Q: The target is L-malyl-CoA/beta-methylmalyl-CoA lyase (citE1) from Haloarcula marismortui: MTRLCRTFQTAPAAIPNDNSAKFLVSGLTSKGFQAPDWLVPDIEDGTAPSMKDEAVDNIIEHIPDHADDFAGDILPRVEWAYDDANARERGIEQVTRLAEAVGEELDGFVFPKVGRLDDVRDAAGVIADAERDAGLPEGTLEMAIILETAPGRSDLREICQYATDSRLSGLVFGPVDYTAELGGRTLDGERPRWDGLLEALSNETSAADIVAIGGPFDQLFHERAGVTYYNAEGYADQVAYEATIGIDGSWSLHPKQTEQANRIHMPTVEEMERDLHKIESFNEAKREGTGAVVVDGQMVDEATYKNFANTVKTVRAIDETHPAQTEAYYDDDLLARARDVELIFG

The starting nanobody, numbered sequentially along its chain, is: QVQLVESGGGMVQPGGSLRLSCAASGFTFSSYEMSWVRRAPGKGPEWVSYISESGGSTSYADSVKGRFTISRDNAKNTLYLQMNSLKPEDTALYYCARGFYVYYRGTYRYGMDVWGQGTQVTVSS

This is the structural model for those sequences.
Amino acid sequence: MTRLCRTFQTAPAAIPNDNSAKFLVSGLTSKGFQAPDWLVPDIEDGTAPSMKDEAVDNIIEHIPDHADDFAGDILPRVEWAYDDANARERGIEQVTRLAEAVGEELDGFVFPKVGRLDDVRDAAGVIADAERDAGLPEGTLEMAIILETAPGRSDLREICQYATDSRLSGLVFGPVDYTAELGGRTLDGERPRWDGLLEALSNETSAADIVAIGGPFDQLFHERAGVTYYNAEGYADQVAYEATIGIDGSWSLHPKQTEQANRIHMPTVEEMERDLHKIESFNEAKREGTGAVVVDGQMVDEATYKNFANTVKTVRAIDETHPAQTEAYYDDDLLARARDVELIFG
Amino acid sequence: QVQLVESGGGMVQPGGSLRLSCAASGFTFSSYEMSWVRRAPGKGPEWVSYISESGGSTSYADSVKGRFTISRDNAKNTLYLQMNSLKPEDTALYYCARGFYVYYRGTYRYGMDVWGQGTQVTVSS
């Protein structure tokens, strides 16, 4: 996989504060491991109904000031809902305004509450129309969607198949709205477990070579003895689980969550050492004219080599976008090997 | 390493004054809201005061309002609490705490992620 999205950080584009763009600007200016791969200026659920126009104004005002220094991708979440014509109309206006004013600085849009495939096609058409109206080359702006409706879940495979030759580059899970639409309940404090949905999401997005992103973790704080403090371990547990089942990235509500998710989604030092060793050994044997290569008791062929090459490609993608992160995470020798090794297959 | 180190505590008579300081290191101080929390003997923690990143917004627990003033100097990475008209019930271990807000689905949620060892304030005749 070459599309980098370890983190999907939503940042409210307007909040009830004298500095209404506070979280938007914070997201645009985060450094080190707090810098997300995808920043999502949030007009939708992150912004109050009375502040939607101000949210759009804030994006238009602040993106040009920061985009050149922001290493990741910027994809605003606009209003949308498969079953709400007014939300769709507002979303169309928001995409149109943003593409015209700052489309050269944006990488795409996030559409919430999508329905079946036809609704996804409609959303993609909104972006296409906005590109033409703004004078942008076709395909300049990507699309990600939030899978959080029963109809959307029903069409998951079809939606992913559509993505293979379209602007759709990622699917994001929305557990709160999904649970509500299904009529799900919290009993005895237990929140719903959607492990089966997350597995299906990982499978279908992998088949289409697009990214899968987990849902937000909103149990943000513990309260003990009258004081509240950050629930770092709960978020780390969710991100680790997502990584183990092949989810590509995690939803973040704040730079602190972004830092945890960025780190957890890094290939480990052990994975890097192992996979580099196999690549380097195969490359050496190939130069010496050896037909078959056994490394640590394992036959290395083109297919297994590509698995090891994926680790290096992932690190290179992170390194190209966020060299400060890779330089902090890996020692100099290991990182130099990842940067320099020839990938014969891959 | 993120660190908060409180100082300025001590013994004082009722009606007296103290100024607490908190030295911050290991993070961009100006990017974080800050709070003072206190713990009286035999009691749980009590939030005392809050200040925004810029210092432009402050708030206080009712028990200290009008007597305590929170401030910050972002150039010196230092948080302050000026405590005037001290009462015996202000006797506590005072902690400096780094906090942050998350605005999510129309609601502000606030919590603290780092605090120091505390500085003792004792108000007695």

A: All structures and outcomes discussed here are computed predictions, untested by experiment.

Q: What does the first step, E33Y+Y101T in CDR1 and CDR3, do?

A: It brings a predicted gain and is carried forward. Binder position 33 gives up its salt bridge to target K22, while position 101 only grazes target F23 and H254, before and after. These contacts don't explain the gain.

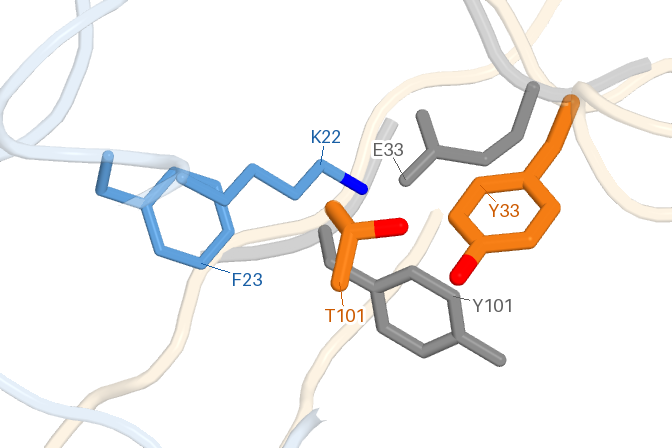
E33Y+Y101T near target K22 and F23, with old side chains gray, new ones orange and target residues blue. The close-ups each come from a single predicted structure, whose polar contacts are dashed; the text counts only contacts that most of the models share.

Q: What about Y104K+Y108F in CDR3?

A: That is a predicted loss, so both tyrosines stay. K104 replaces packing against target D218 with a salt bridge. F108 still rests on target I15 and P16 but lacks the hydroxyl to hydrogen-bond with the P16 backbone. That bond may matter, though either substitution could be responsible.

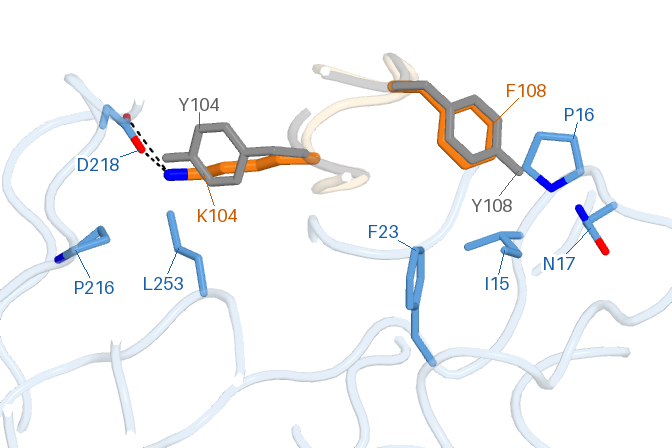
Y104K+Y108F near target I15, P16, D218 and L253.

Q: And S31Q+Y33E+G99A, across CDR1 and CDR3?

A: The prediction is essentially unchanged, and none is kept. The restored E33 only brushes target K22, and binder positions 31 and 99 make no stable contact in either form.

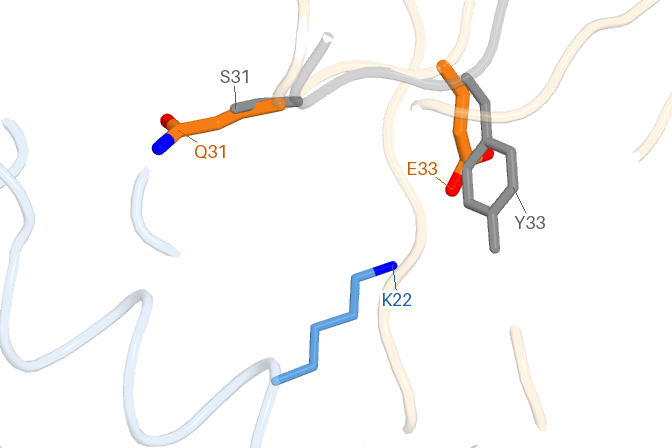
S31Q and Y33E, shown with target K22.

Q: How does E53W+Y108R+R109F, in CDR2 and CDR3, fare?

A: A predicted loss rules it out. W53 lies against target N17 and K22 but forfeits the salt bridge to K22. R108 keeps the hydrogen bond to target P16 without the tyrosine's packing on I15 and P16. F109 covers target L220 as well as F221. The added packing may not repay what is lost, but the effects can't be separated.

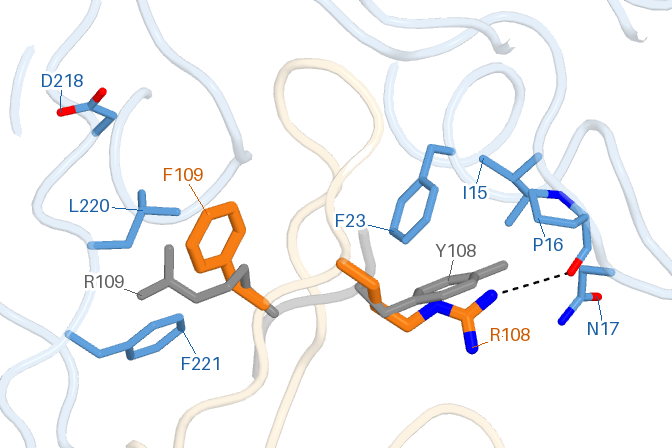
Y108R and R109F near target I15, P16, L220 and F221.

Q: Suppose the CDR1 pair returns with a different CDR3 substitution, as S31Q+Y33E+V114Y?

A: With a predicted gain, this becomes the best design so far. E33 recovers its salt bridge to target K22, while binder positions 31 and 114 still have no lasting contact. The charge pairing may help, but the same CDR1 pair gives no gain alongside G99A, so it can't take sole credit.

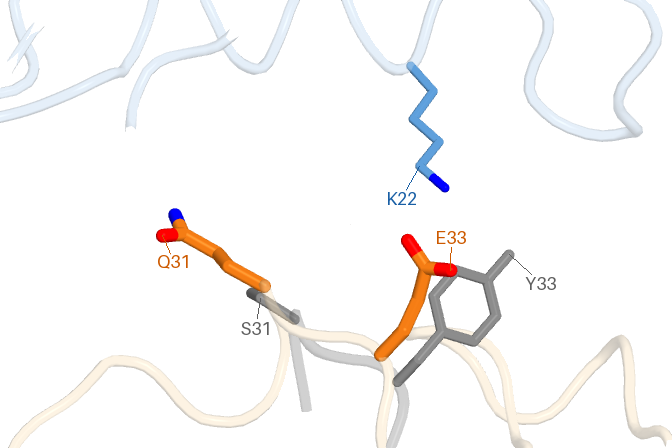
S31Q and Y33E, shown with target K22.

Q: What happens with Y32W alone, in CDR1?

A: It yields a predicted gain and is kept. The tyrosine only skims target Q34, whereas tryptophan packs against target H254. Its larger ring probably reaches a patch that binder F100 and V102 already use.

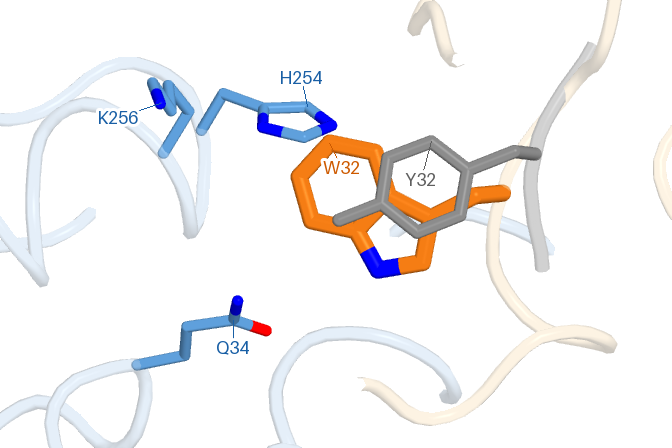
Y32W near target Q34, H254 and K256.

Q: Does P88S+L93V in the framework matter?

A: The prediction stays level, so the pair is dropped. Neither position engages the target before or after. Contacts appear elsewhere, including a salt bridge from binder R105 to target D177, without overall benefit.

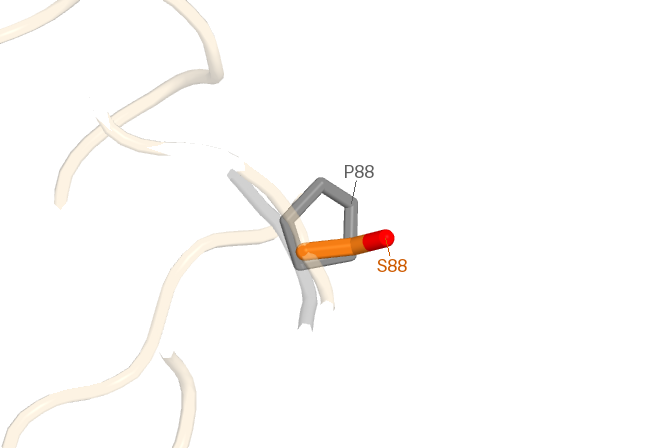
P88S, with no target residue close enough to draw.

Q: And P45R+Q82L+N84D, also in the framework?

A: There is no real predicted change, and these are left out. Binder P45 packs against target V227, whereas arginine only glances off A225, V227 and Y229, suggesting that the proline's contact is dispensable. Binder positions 82 and 84 stay out of the interface.

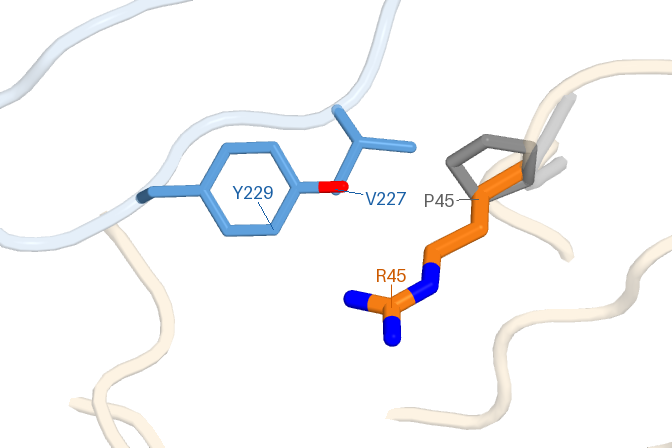
P45R near target V227 and Y229.

Q: What comes of Q31R+R105K, in CDR1 and CDR3?

A: It is a predicted tie, so the best design so far stands. Q31 scarcely meets target T29, while R31 hydrogen-bonds to target S26, T29 and S30. K105 trades packing on target V176 for a salt bridge to D45. Together, these new polar contacts bring no net advantage.

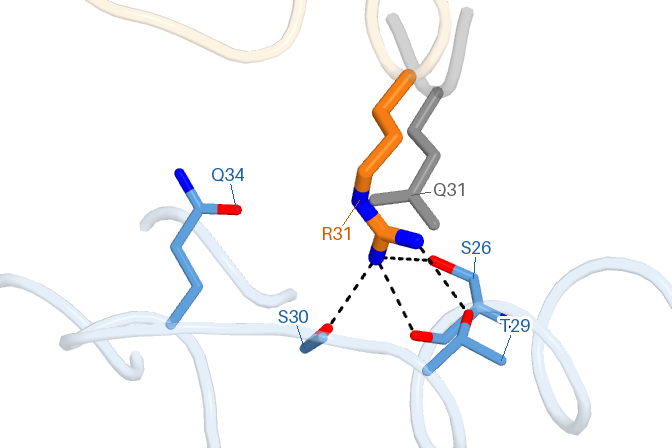
Q31R near target S26, T29, S30 and Q34.

Q: What if its partner is a framework substitution, in Q31R+E89D?

A: A slight predicted gain results, and both are carried forward. R31 again bonds to target S26, T29 and S30, whose hydroxyls suit arginine's hydrogen-bond donors. Binder position 89 makes no steady contact, and binder R109 picks up target L220 and the D218 backbone. R31 is the likelier contributor, though it is not isolated.

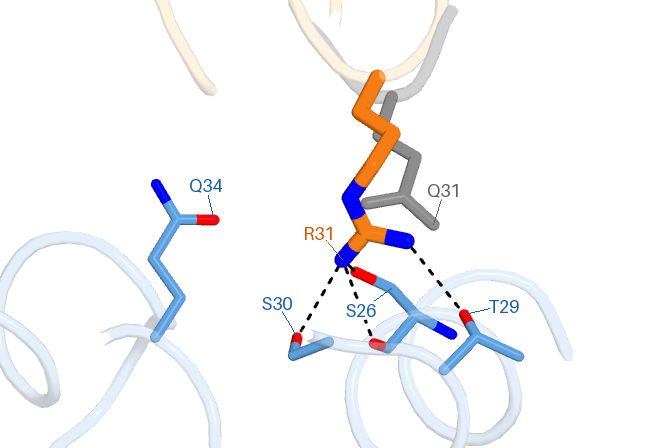
Q31R near target S26, T29, S30 and Q34.

Q: How about S30D in the binder's CDR1?

A: The prediction hardly moves, and serine stays. Neither side chain holds on to the target, and a new hydrogen bond from binder Y104 to target D218 makes no evident difference.

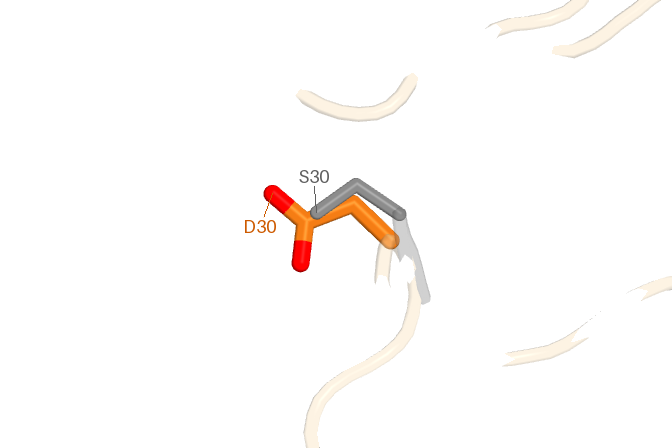
Binder S30D, with no target residue close enough to draw.

Q: What does K43E+R109K, in the framework and CDR3, do?

A: Neither gain nor loss is predicted, and it isn't adopted. K109 retains target F221 but lets go of L220 and the D218 backbone, while binder position 43 remains uninvolved. New salt bridges from binder R105 to target D45 and D177 may compensate.

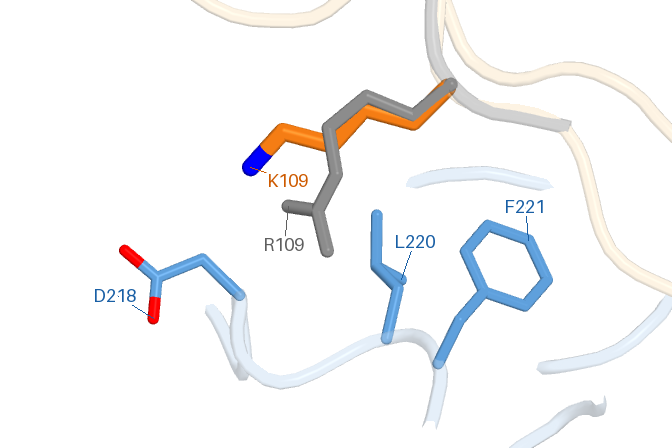
R109K near target D218, L220 and F221.

Q: And F100Y+Y108V in CDR3?

A: The predicted loss is large, and the pair is discarded. The binder can no longer be placed reliably, so only the old contacts offer clues. F100 sits among target F221, Y230, H254 and K256, where an added hydroxyl may not fit. Valine at 108 lacks the ring and hydroxyl that engage target I15 and P16. Either or both could be the cause.

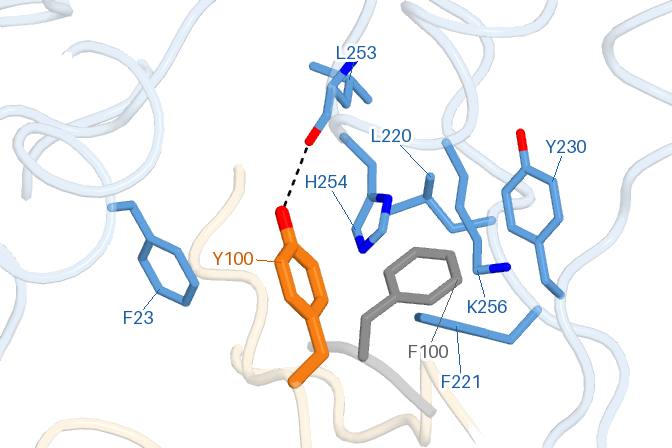
F100Y, shown with target F221, Y230, H254 and K256.

Q: What does R105K in CDR3 do by itself?

A: It comes out about even in the prediction, so arginine stays. Lysine exchanges packing on target V176 for a salt bridge, this time to D218. Elsewhere, binder E33 pairs with target K22, while binder W32 and R109 lose contacts. Position 105 seems to accept either positive side chain.

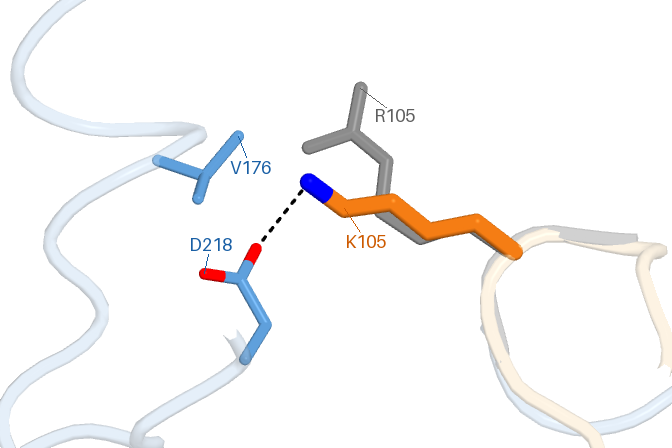
R105K near target V176 and D218.

Q: Which design is best overall?

A: The one carrying S31R+Y32W+E89D+Y101T+V114Y, a large predicted gain over the start, with a confidently modelled interface: QVQLVESGGGMVQPGGSLRLSCAASGFTFSRWEMSWVRRAPGKGPEWVSYISESGGSTSYADSVKGRFTISRDNAKNTLYLQMNSLKPDDTALYYCARGFTVYYRGTYRYGMDYWGQGTQVTVSS

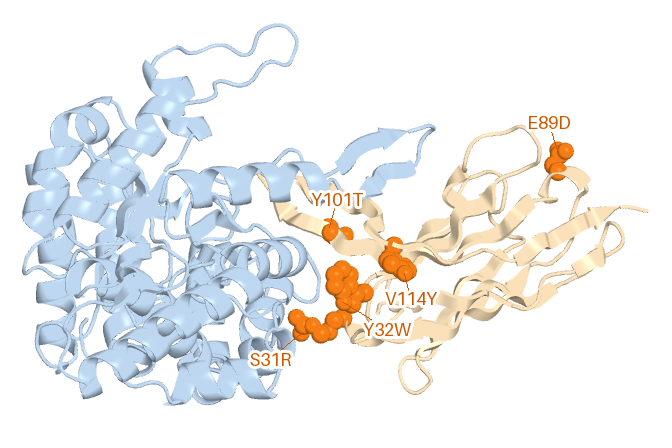
The final complex, with the target pale blue, the binder pale orange and side chains that differ from the start as orange spheres.

Q: So what does this target want from a binder?

A: The predictions favor an aromatic-rich CDR3. Binder F100 lies against target F221, Y230, H254 and K256, Y103 and Y108 cover target I15 and P16, and Y104 meets target D218 and L253. The backbone of binder Y110 and M112 hydrogen-bonds to the target strand around T228, while acidic E53 and D113 pair with target K22 and K256, respectively.

In CDR1 they favor tryptophan at 32 against target H254 and, more tentatively, arginine at 31 beside target S26, T29 and S30. Lysine appears tolerated at binder 105 and 109, and framework-only steps change little.

They disfavor every combination that replaces binder Y108. Those steps also alter F100, Y104, or E53 and R109, so the cautious choice is to preserve these aromatics and the E53 salt bridge rather than trade them for new contacts.